# Side-chain preferences of a nanobody at a polymeric immunoglobulin receptor domain

The starting design was a 118-residue nanobody (VHH) that could not be placed with confidence on its target, an Ig-like V-type domain of the rabbit polymeric immunoglobulin receptor. All structures and outcomes described here came from structure prediction, and none was measured in the laboratory.

Target sequence: PSSIFGPGEVNVLEGDSVSITCYYPTTSVTRHSRKFWCREEESGRCVTLASTGYTSQEYSGRGKLTDFPDKGEFVVTVDQLTQNDSGSYKCGVGVNGRGLDFGVNVL

Starting nanobody sequence: QGQLVESGGGLVQPGGSLRLSCADAGDTSGGYIMAWYRQAPGKERELVARIVGDILTYYADFVKGRFTISRDNAKSTLYLQMNSLKPEDTAMYYCARISFSTSEILYWGQGTRVTVSA

This is the structural model for those sequences.
């Protein structure tokens, strides 16, 4: 079973905002680990849109990732949603594709 | 809307133990979040422990290893094992179900009273 939990599917409205919370184990390792939100491409690559201390150009001004290590959770907030934001995403801890992750479908 | 019914509270001496139970009438899909909160007279409700699925647990700092949250999905029951109880633990204890999508509390139980005194 997965060590990371989040919503499997979120439904959004064009023009609105969404907050996605992902939960992870509260250990000394995970407290300081990179947290990430990435979008899966057909190639199998997961392209980072936000991570601890980083926000992609695509999310500039409208998206961010905030970590709450005392509670073992992080929140991804995305504003100004469009149909282009629909897709398959992962939230997780560590390196994309190698760390702990959980799949999230944004519709 | 589901129903949460707490039980197991009572009067106990300092250093004693109690096991609180919370029956949830609704069946749950994997990955849902449940929690125990408490409220002492004149104070705000505060988070005691949270569990996501049946493995990701969080405890408030004041717990200091004394309490254990768990759930039995076959019985749809959430538990709080409370050991080494102190007078400061005297409070009304509530279970809560939390939305995965919004992280907001969906509903509360009625509460069960725990009194710790000599």
């Amino acid at each position: 079973p997965s060590s990371i939990f989040g919503p499997g599917e979120v439904n959004v409205l064009e023009g609105d905002s969404v907050s996605i919370t992902c939960y992870y184990p509260t250990t000394s390792v995970t407290r300081h680990s990179r947290k990430f939100w990435c979008r899966e491409e057909e190639s199998g690559r997961c392209v980072t849109l936000a991570s601890t201390g980083y926000t992609s150009q695509e999310y500039s001004g409208r998206g961010k990732l905030t970590d709450f290590p005392d509670k073992g959770e992080f929140v991804v907030t995305v504003d100004q949603l469009t149909q282009n934001d629909s897709g398959s995403y992962k939230c997780g801890v560590g390196v994309n594709g190698r760390g702990l992750d959980f799949g999230v479908n944004v519709l | 809307q589901g129903q949460l019914v707490e039980s197991g509270g009572g009067l106990v001496q300092p250093g004693g133990s109690l096991r609180l139970s919370c029956a949830d009438a609704g069946d749950t899909s994997g990955g849902y979040i449940m929690a125990w909160y408490r409220q002492a007279p004149g104070k705000e409700r505060e988070l005691v422990a949270r569990i996501v699925g049946d493995i990701l647990t969080y405890y408030a700092d004041f717990v200091k290893g004394r309490f254990t949250i768990s759930r039995d999905n076959a019985k749809s029951t959430l538990y709080l094992q409370m050991n080494s109880l102190k007078p400061e633990d005297t409070a009304m204890y509530y279970c809560a179900r939390i939305s995965f999508s919004t992280s907001e509390i969906l509903y509360w139980g009625q509460g069960t009273r725990v009194t710790v005194s000599a």

Residues were numbered sequentially along each chain, without an antibody numbering scheme. Each variant was made from, and compared with, the best design available at that point, termed the parent sequence.

## CDR2 and its neighbouring loops

The first variant combined G31Y in CDR1 with Y58E in CDR2 and was predicted to bind worse than the parent sequence. It put a bulky ring in place of a flexible glycine and exchanged an aromatic side chain for an acid. Neither complex was reliably positioned, so the loss could not be traced to a contact or to either substitution.

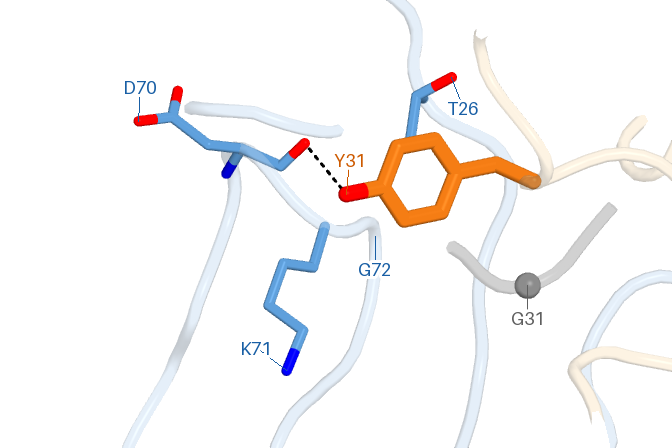
G31Y near target T26, D70, K71 and G72, with the old binder laid onto the new pose, the old side chain in gray, the new one in orange and target residues in blue. These views use one predicted model apiece and draw its polar contacts as dashes; the discussion ignores those that don't recur across predictions.

Pairing G31F with S101T in CDR3 left predicted binding about the same. In this variant's model, binder F31 made no consistent contact with the target, and binder T101 only grazed target S19. Neither side chain appeared to add much to the interface, and the parent sequence was kept.

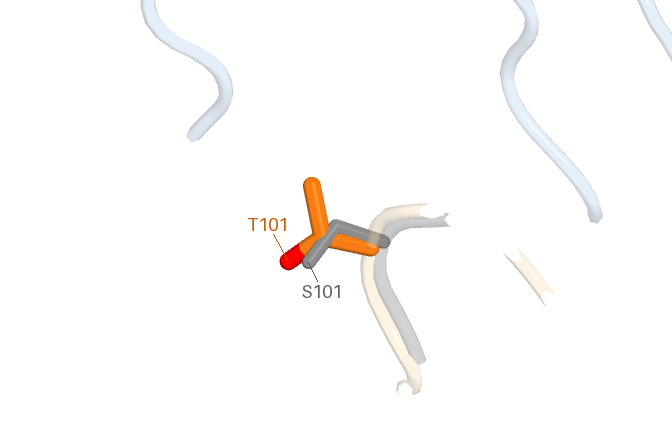
S101T, with no target residue close enough to be drawn.

With L56F alone, in CDR2, predicted affinity fell. The position stayed hydrophobic, which suggested that the size or flat shape of the ring suited it less well than leucine. The binder's orientation was too uncertain for contacts to confirm this.

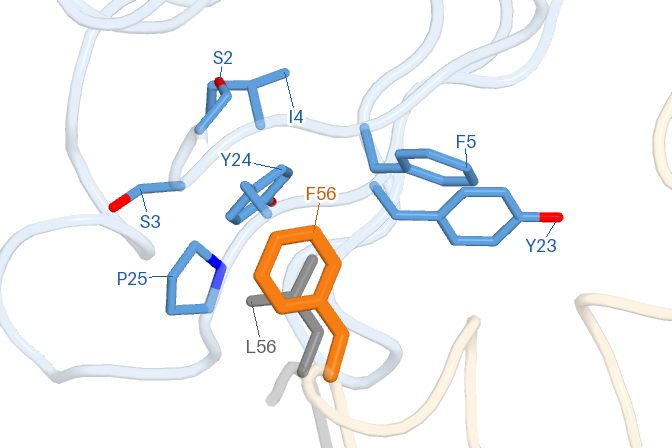
L56F among target residues including F5, Y23, Y24 and P25.

A variant carrying L56V and S103F underperformed in silico. It shortened the aliphatic side chain in CDR2 and replaced a small polar residue in CDR3 with a large nonpolar one. No dependable binding mode emerged, and either substitution could have been responsible.

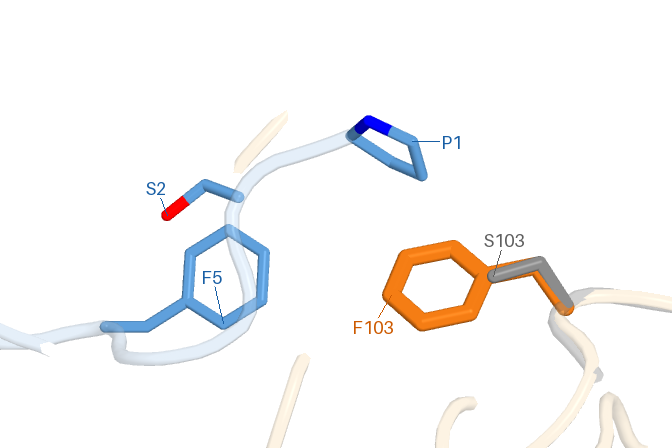
S103F near target P1, S2 and F5, with the old binder laid onto the new pose.

The single substitution L56Y produced a predicted loss, again without a trustworthy geometry. Since phenylalanine had fared similarly, the aromatic ring common to both was a likelier cause than the tyrosine hydroxyl.

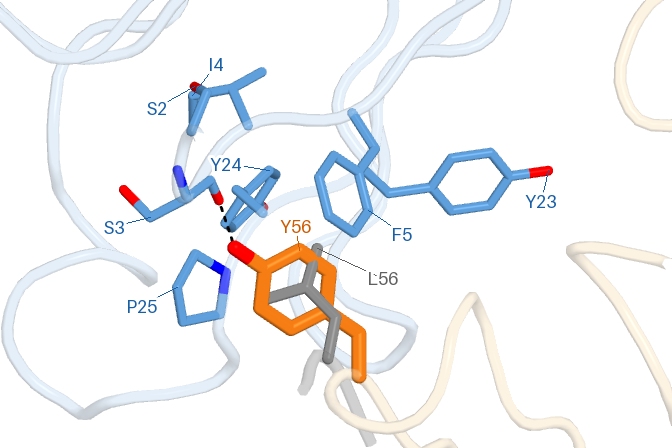
L56Y beside target residues including S3, F5, Y23 and P25.

Predicted binding was weaker after V52G, also in CDR2. Glycine removes a hydrophobic side chain and gives the backbone more freedom, and either effect might have been costly. The complex remained too poorly defined to distinguish them.

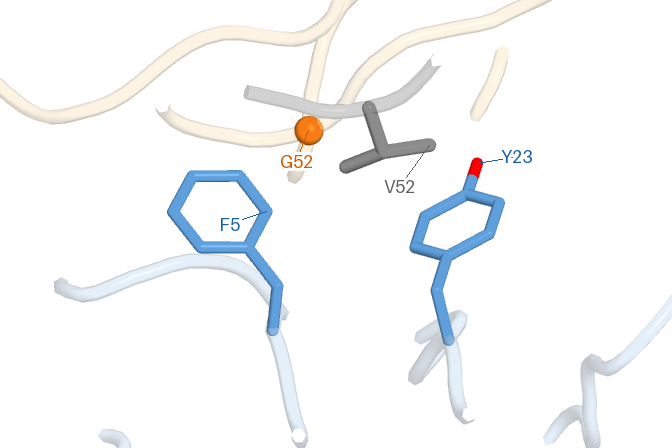
V52G with target F5 and Y23.

Together, L56M and Y58R were predicted to bind worse than the parent sequence. Both introduced long, flexible side chains, and the arginine added a positive charge. With the binder's placement still unresolved, no contact explained the result.

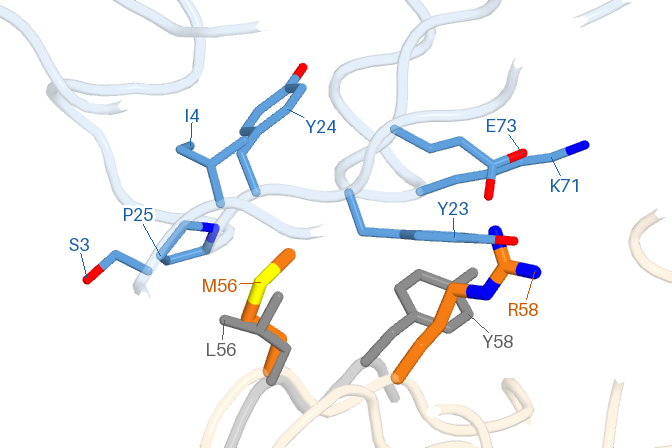
L56M and Y58R near target residues including Y23, Y24, P25, K71 and E73.

With G53A in CDR2, predicted affinity rose. The binder now adopted a defined position, in which its A53 rested against target F5. The added methyl group plausibly offered the ring a small hydrophobic partner, and alanine may also have restrained the loop. This variant replaced the starting design as the parent sequence.

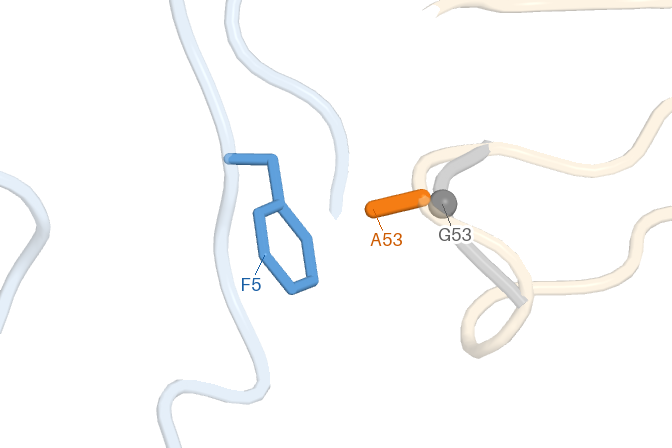
G53A beside target F5.

## The surface around target Y23

In CDR3, F100L gave a predicted gain. Binder F100 had lain against target F5, G6 and Y23, whereas L100 kept the contacts with G6 and Y23 but no longer reached F5. The improvement thus came without a new contact partner, possibly because an aliphatic side chain fitted beside the target tyrosine more easily than a rigid ring. F100L was carried forward.

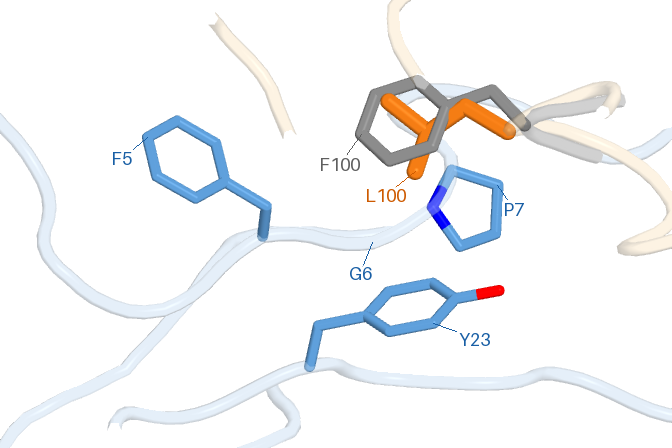
F100L with target F5, G6, P7 and Y23.

Combining R50Y in CDR2 with L100Q caused a large predicted loss. In the parent sequence, binder R50 had leaned on target Y23, hydrogen-bonded to the backbone of target K71 and formed a salt bridge with target E73, while binder L100 met target G6 and Y23. The variant could no longer be placed reliably. Tyrosine cannot supply the arginine's charge, and glutamine brought a polar amide to a position used for nonpolar contact, but this pair did not separate the two effects.

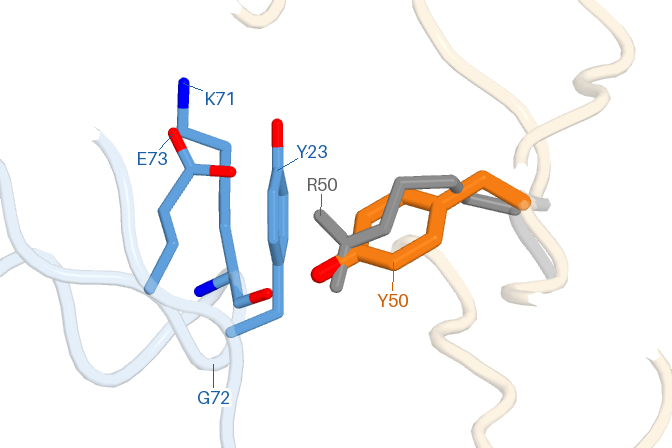
R50Y near target Y23, K71, G72 and E73, with the variant laid onto the earlier design's pose.

The adjacent substitutions I55T and L56S weakened predicted binding. Binder I55 had been in contact with target F5, and binder L56 had nestled among target F5, Y23, Y24 and P25. Afterwards, T55 had no persistent partner, and S56 made only a hydrogen bond to the backbone of target Y24. Binder S103 also lost its hydrogen bond to target T21. The new polar interaction apparently did not compensate for the contacts given up, and neither substitution was retained.

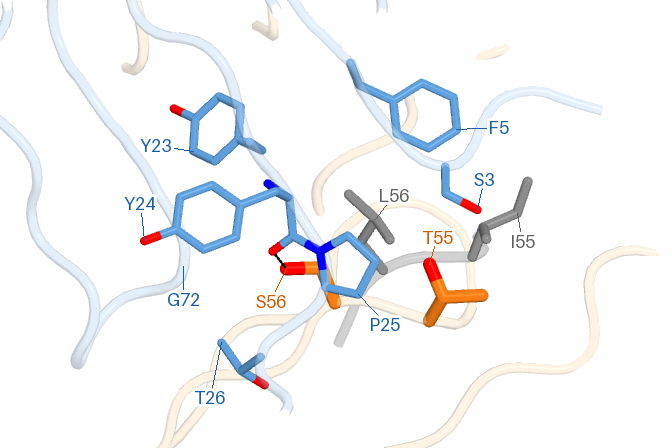
I55T and L56S among target residues including F5, Y23, Y24 and P25.

The variant with G31V and L100I outperformed the parent sequence in silico. The contacts did not show why. Binder V31, like the glycine before it, had no stable contact with the target, and binder I100 met target G6 and Y23 just as leucine had. Both new residues are β-branched and might have influenced loop shape, although neither could be credited individually. Both entered the parent sequence.

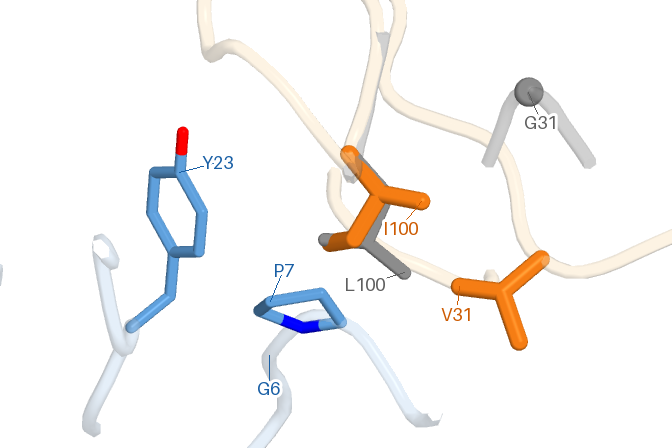
G31V and L100I, shown with target G6, P7 and Y23.

Predicted binding was stronger when I33L in CDR1 was combined with S103I. Both positions nevertheless engaged the target less closely. Binder I33 had sat against target Y23, which L33 only brushed, and the hydrogen bonds from binder S103 to target T21 and Y23 gave way to glancing contacts from I103. Elsewhere, binder V31 came to rest on target F102. A small adjustment of the loops may therefore have outweighed the lost hydrogen bonds, but the share of each substitution was unknown. The pair was carried forward.

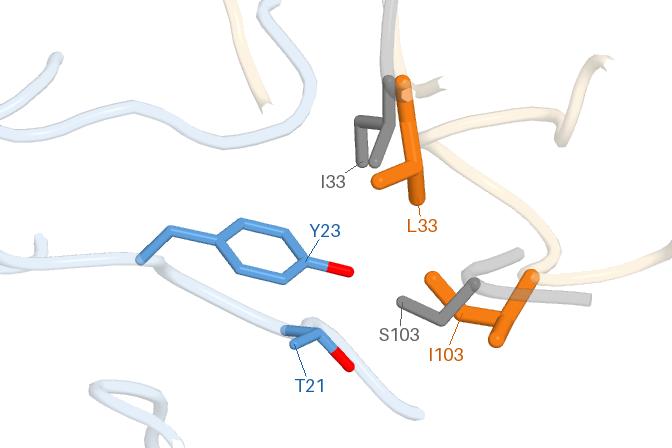
I33L and S103I with target T21 and Y23.

## The target loops around K71 and P25

With Y58K and I103W, predicted affinity fell sharply. Binder Y58 had lain along target D70 and K71, and binder I103 had lightly met target T21 and Y23, but the variant had no well-defined binding mode. The new lysine may have been repelled by target K71, or the tryptophan may have been too bulky for its site.

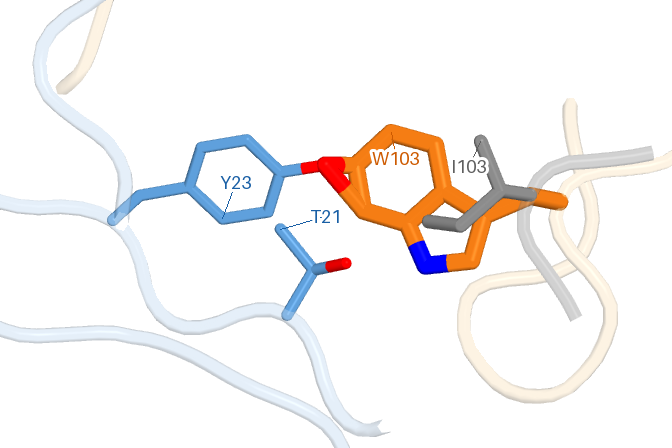
I103W near target T21 and Y23.

Y58N together with S101D resulted in a predicted loss. Binder N58 still contacted target K71, and it replaced the tyrosine's packing against target D70 with a hydrogen bond to that residue's backbone. Binder D101 settled against target P7, where serine had only skimmed target P7, E9, V10 and S19, and binder I103 made firmer contact with target T21. However, binder V31 lost its contact with target F102, and the salt bridge between binder R50 and target E73 disappeared. These indirect losses may have outweighed the new contacts, and the parent sequence was unchanged.

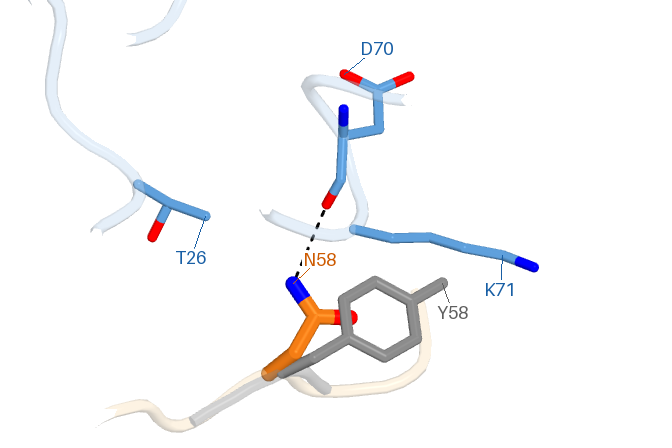
Y58N with target T26, D70 and K71.

Introduced alone, R50Y made predicted binding far weaker. Without the arginine, which had linked target Y23, the K71 backbone and E73, the binder had no reliable position on the target. The substitution was therefore sufficient for a large predicted loss, probably because a neutral ring could not reproduce the charge and hydrogen-bond geometry of the guanidinium group. It could also have accounted for the earlier result with L100Q, leaving the effect of that glutamine undetermined.

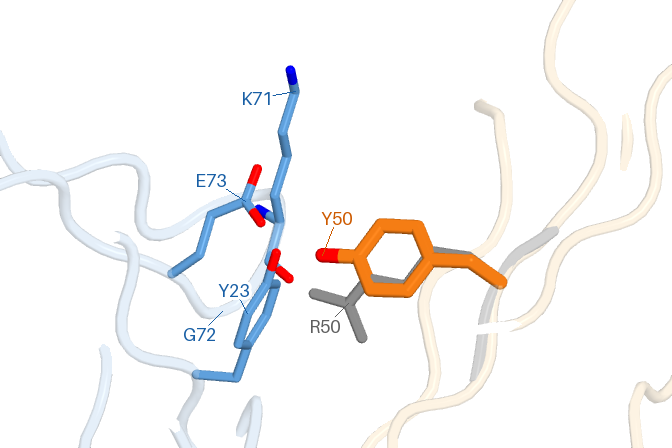
R50Y beside target Y23, K71, G72 and E73, with the variant superimposed on the earlier design's pose.

The L56I variant was predicted to bind worse than the parent sequence. Binder I56 contacted target F5, Y23, Y24 and P25, as leucine had, so no lost partner explained the difference. Isoleucine branches closer to the backbone and may have fitted this surface less comfortably. Along with the losses for phenylalanine and tyrosine, this suggested that position 56 depended on shape as well as hydrophobicity. Leucine was retained.

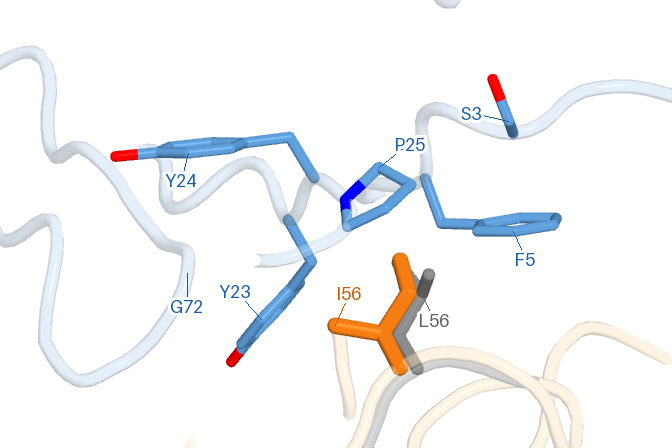
L56I among target residues including F5, Y23, Y24 and P25.

## The interface as a whole

The best design overall was the parent sequence established by I33L and S103I. It differed from the start by G31V, I33L, G53A, F100I and S103I, was predicted to bind far better, and had a confidently modelled interface.

Final nanobody sequence: QGQLVESGGGLVQPGGSLRLSCADAGDTSGVYLMAWYRQAPGKERELVARIVADILTYYADFVKGRFTISRDNAKSTLYLQMNSLKPEDTAMYYCARISISTIEILYWGQGTRVTVSA

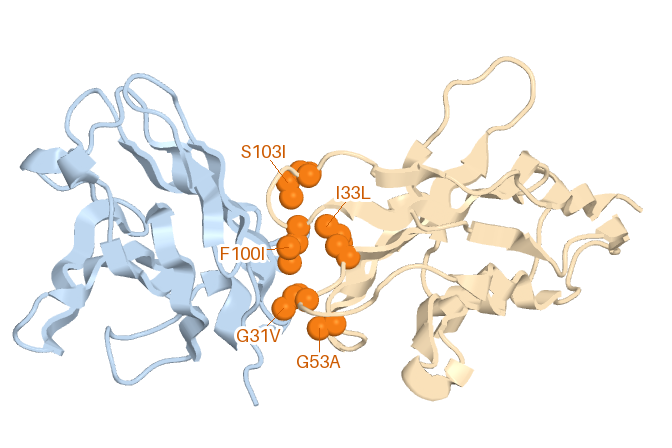
The whole final complex, with the target in pale blue, the binder in pale orange and the side chains that differ from the start as orange spheres.

The predictions favoured a binder that covered target F5 and Y23 with aliphatic side chains, mostly from CDR2. Binder V52 contacted both rings, A53 and I55 lay against target F5, and L56 extended across target F5, Y23, Y24 and P25. From the other loops, binder I100 met target G6 and Y23, and binder V31 met target F5 and F102. Single substitutions supported valine over glycine at binder position 52, alanine over glycine at 53, leucine at 56 and leucine over phenylalanine at 100. The evidence for binder V31, L33, I100 and I103 came only from pairs.

Beside this hydrophobic patch, the predictions strongly favoured arginine over tyrosine at binder position 50, where it paired with target E73 and hydrogen-bonded to the target K71 backbone. They also supported keeping binder Y58 against target D70 and K71, although every replacement there was accompanied by another substitution. The changes to avoid, on this computed evidence, were removing the arginine at binder position 50, placing glycine at 52 or 53, making 55 and 56 polar together, and exchanging the leucine at 56 for an aromatic ring or even for its isomer, isoleucine.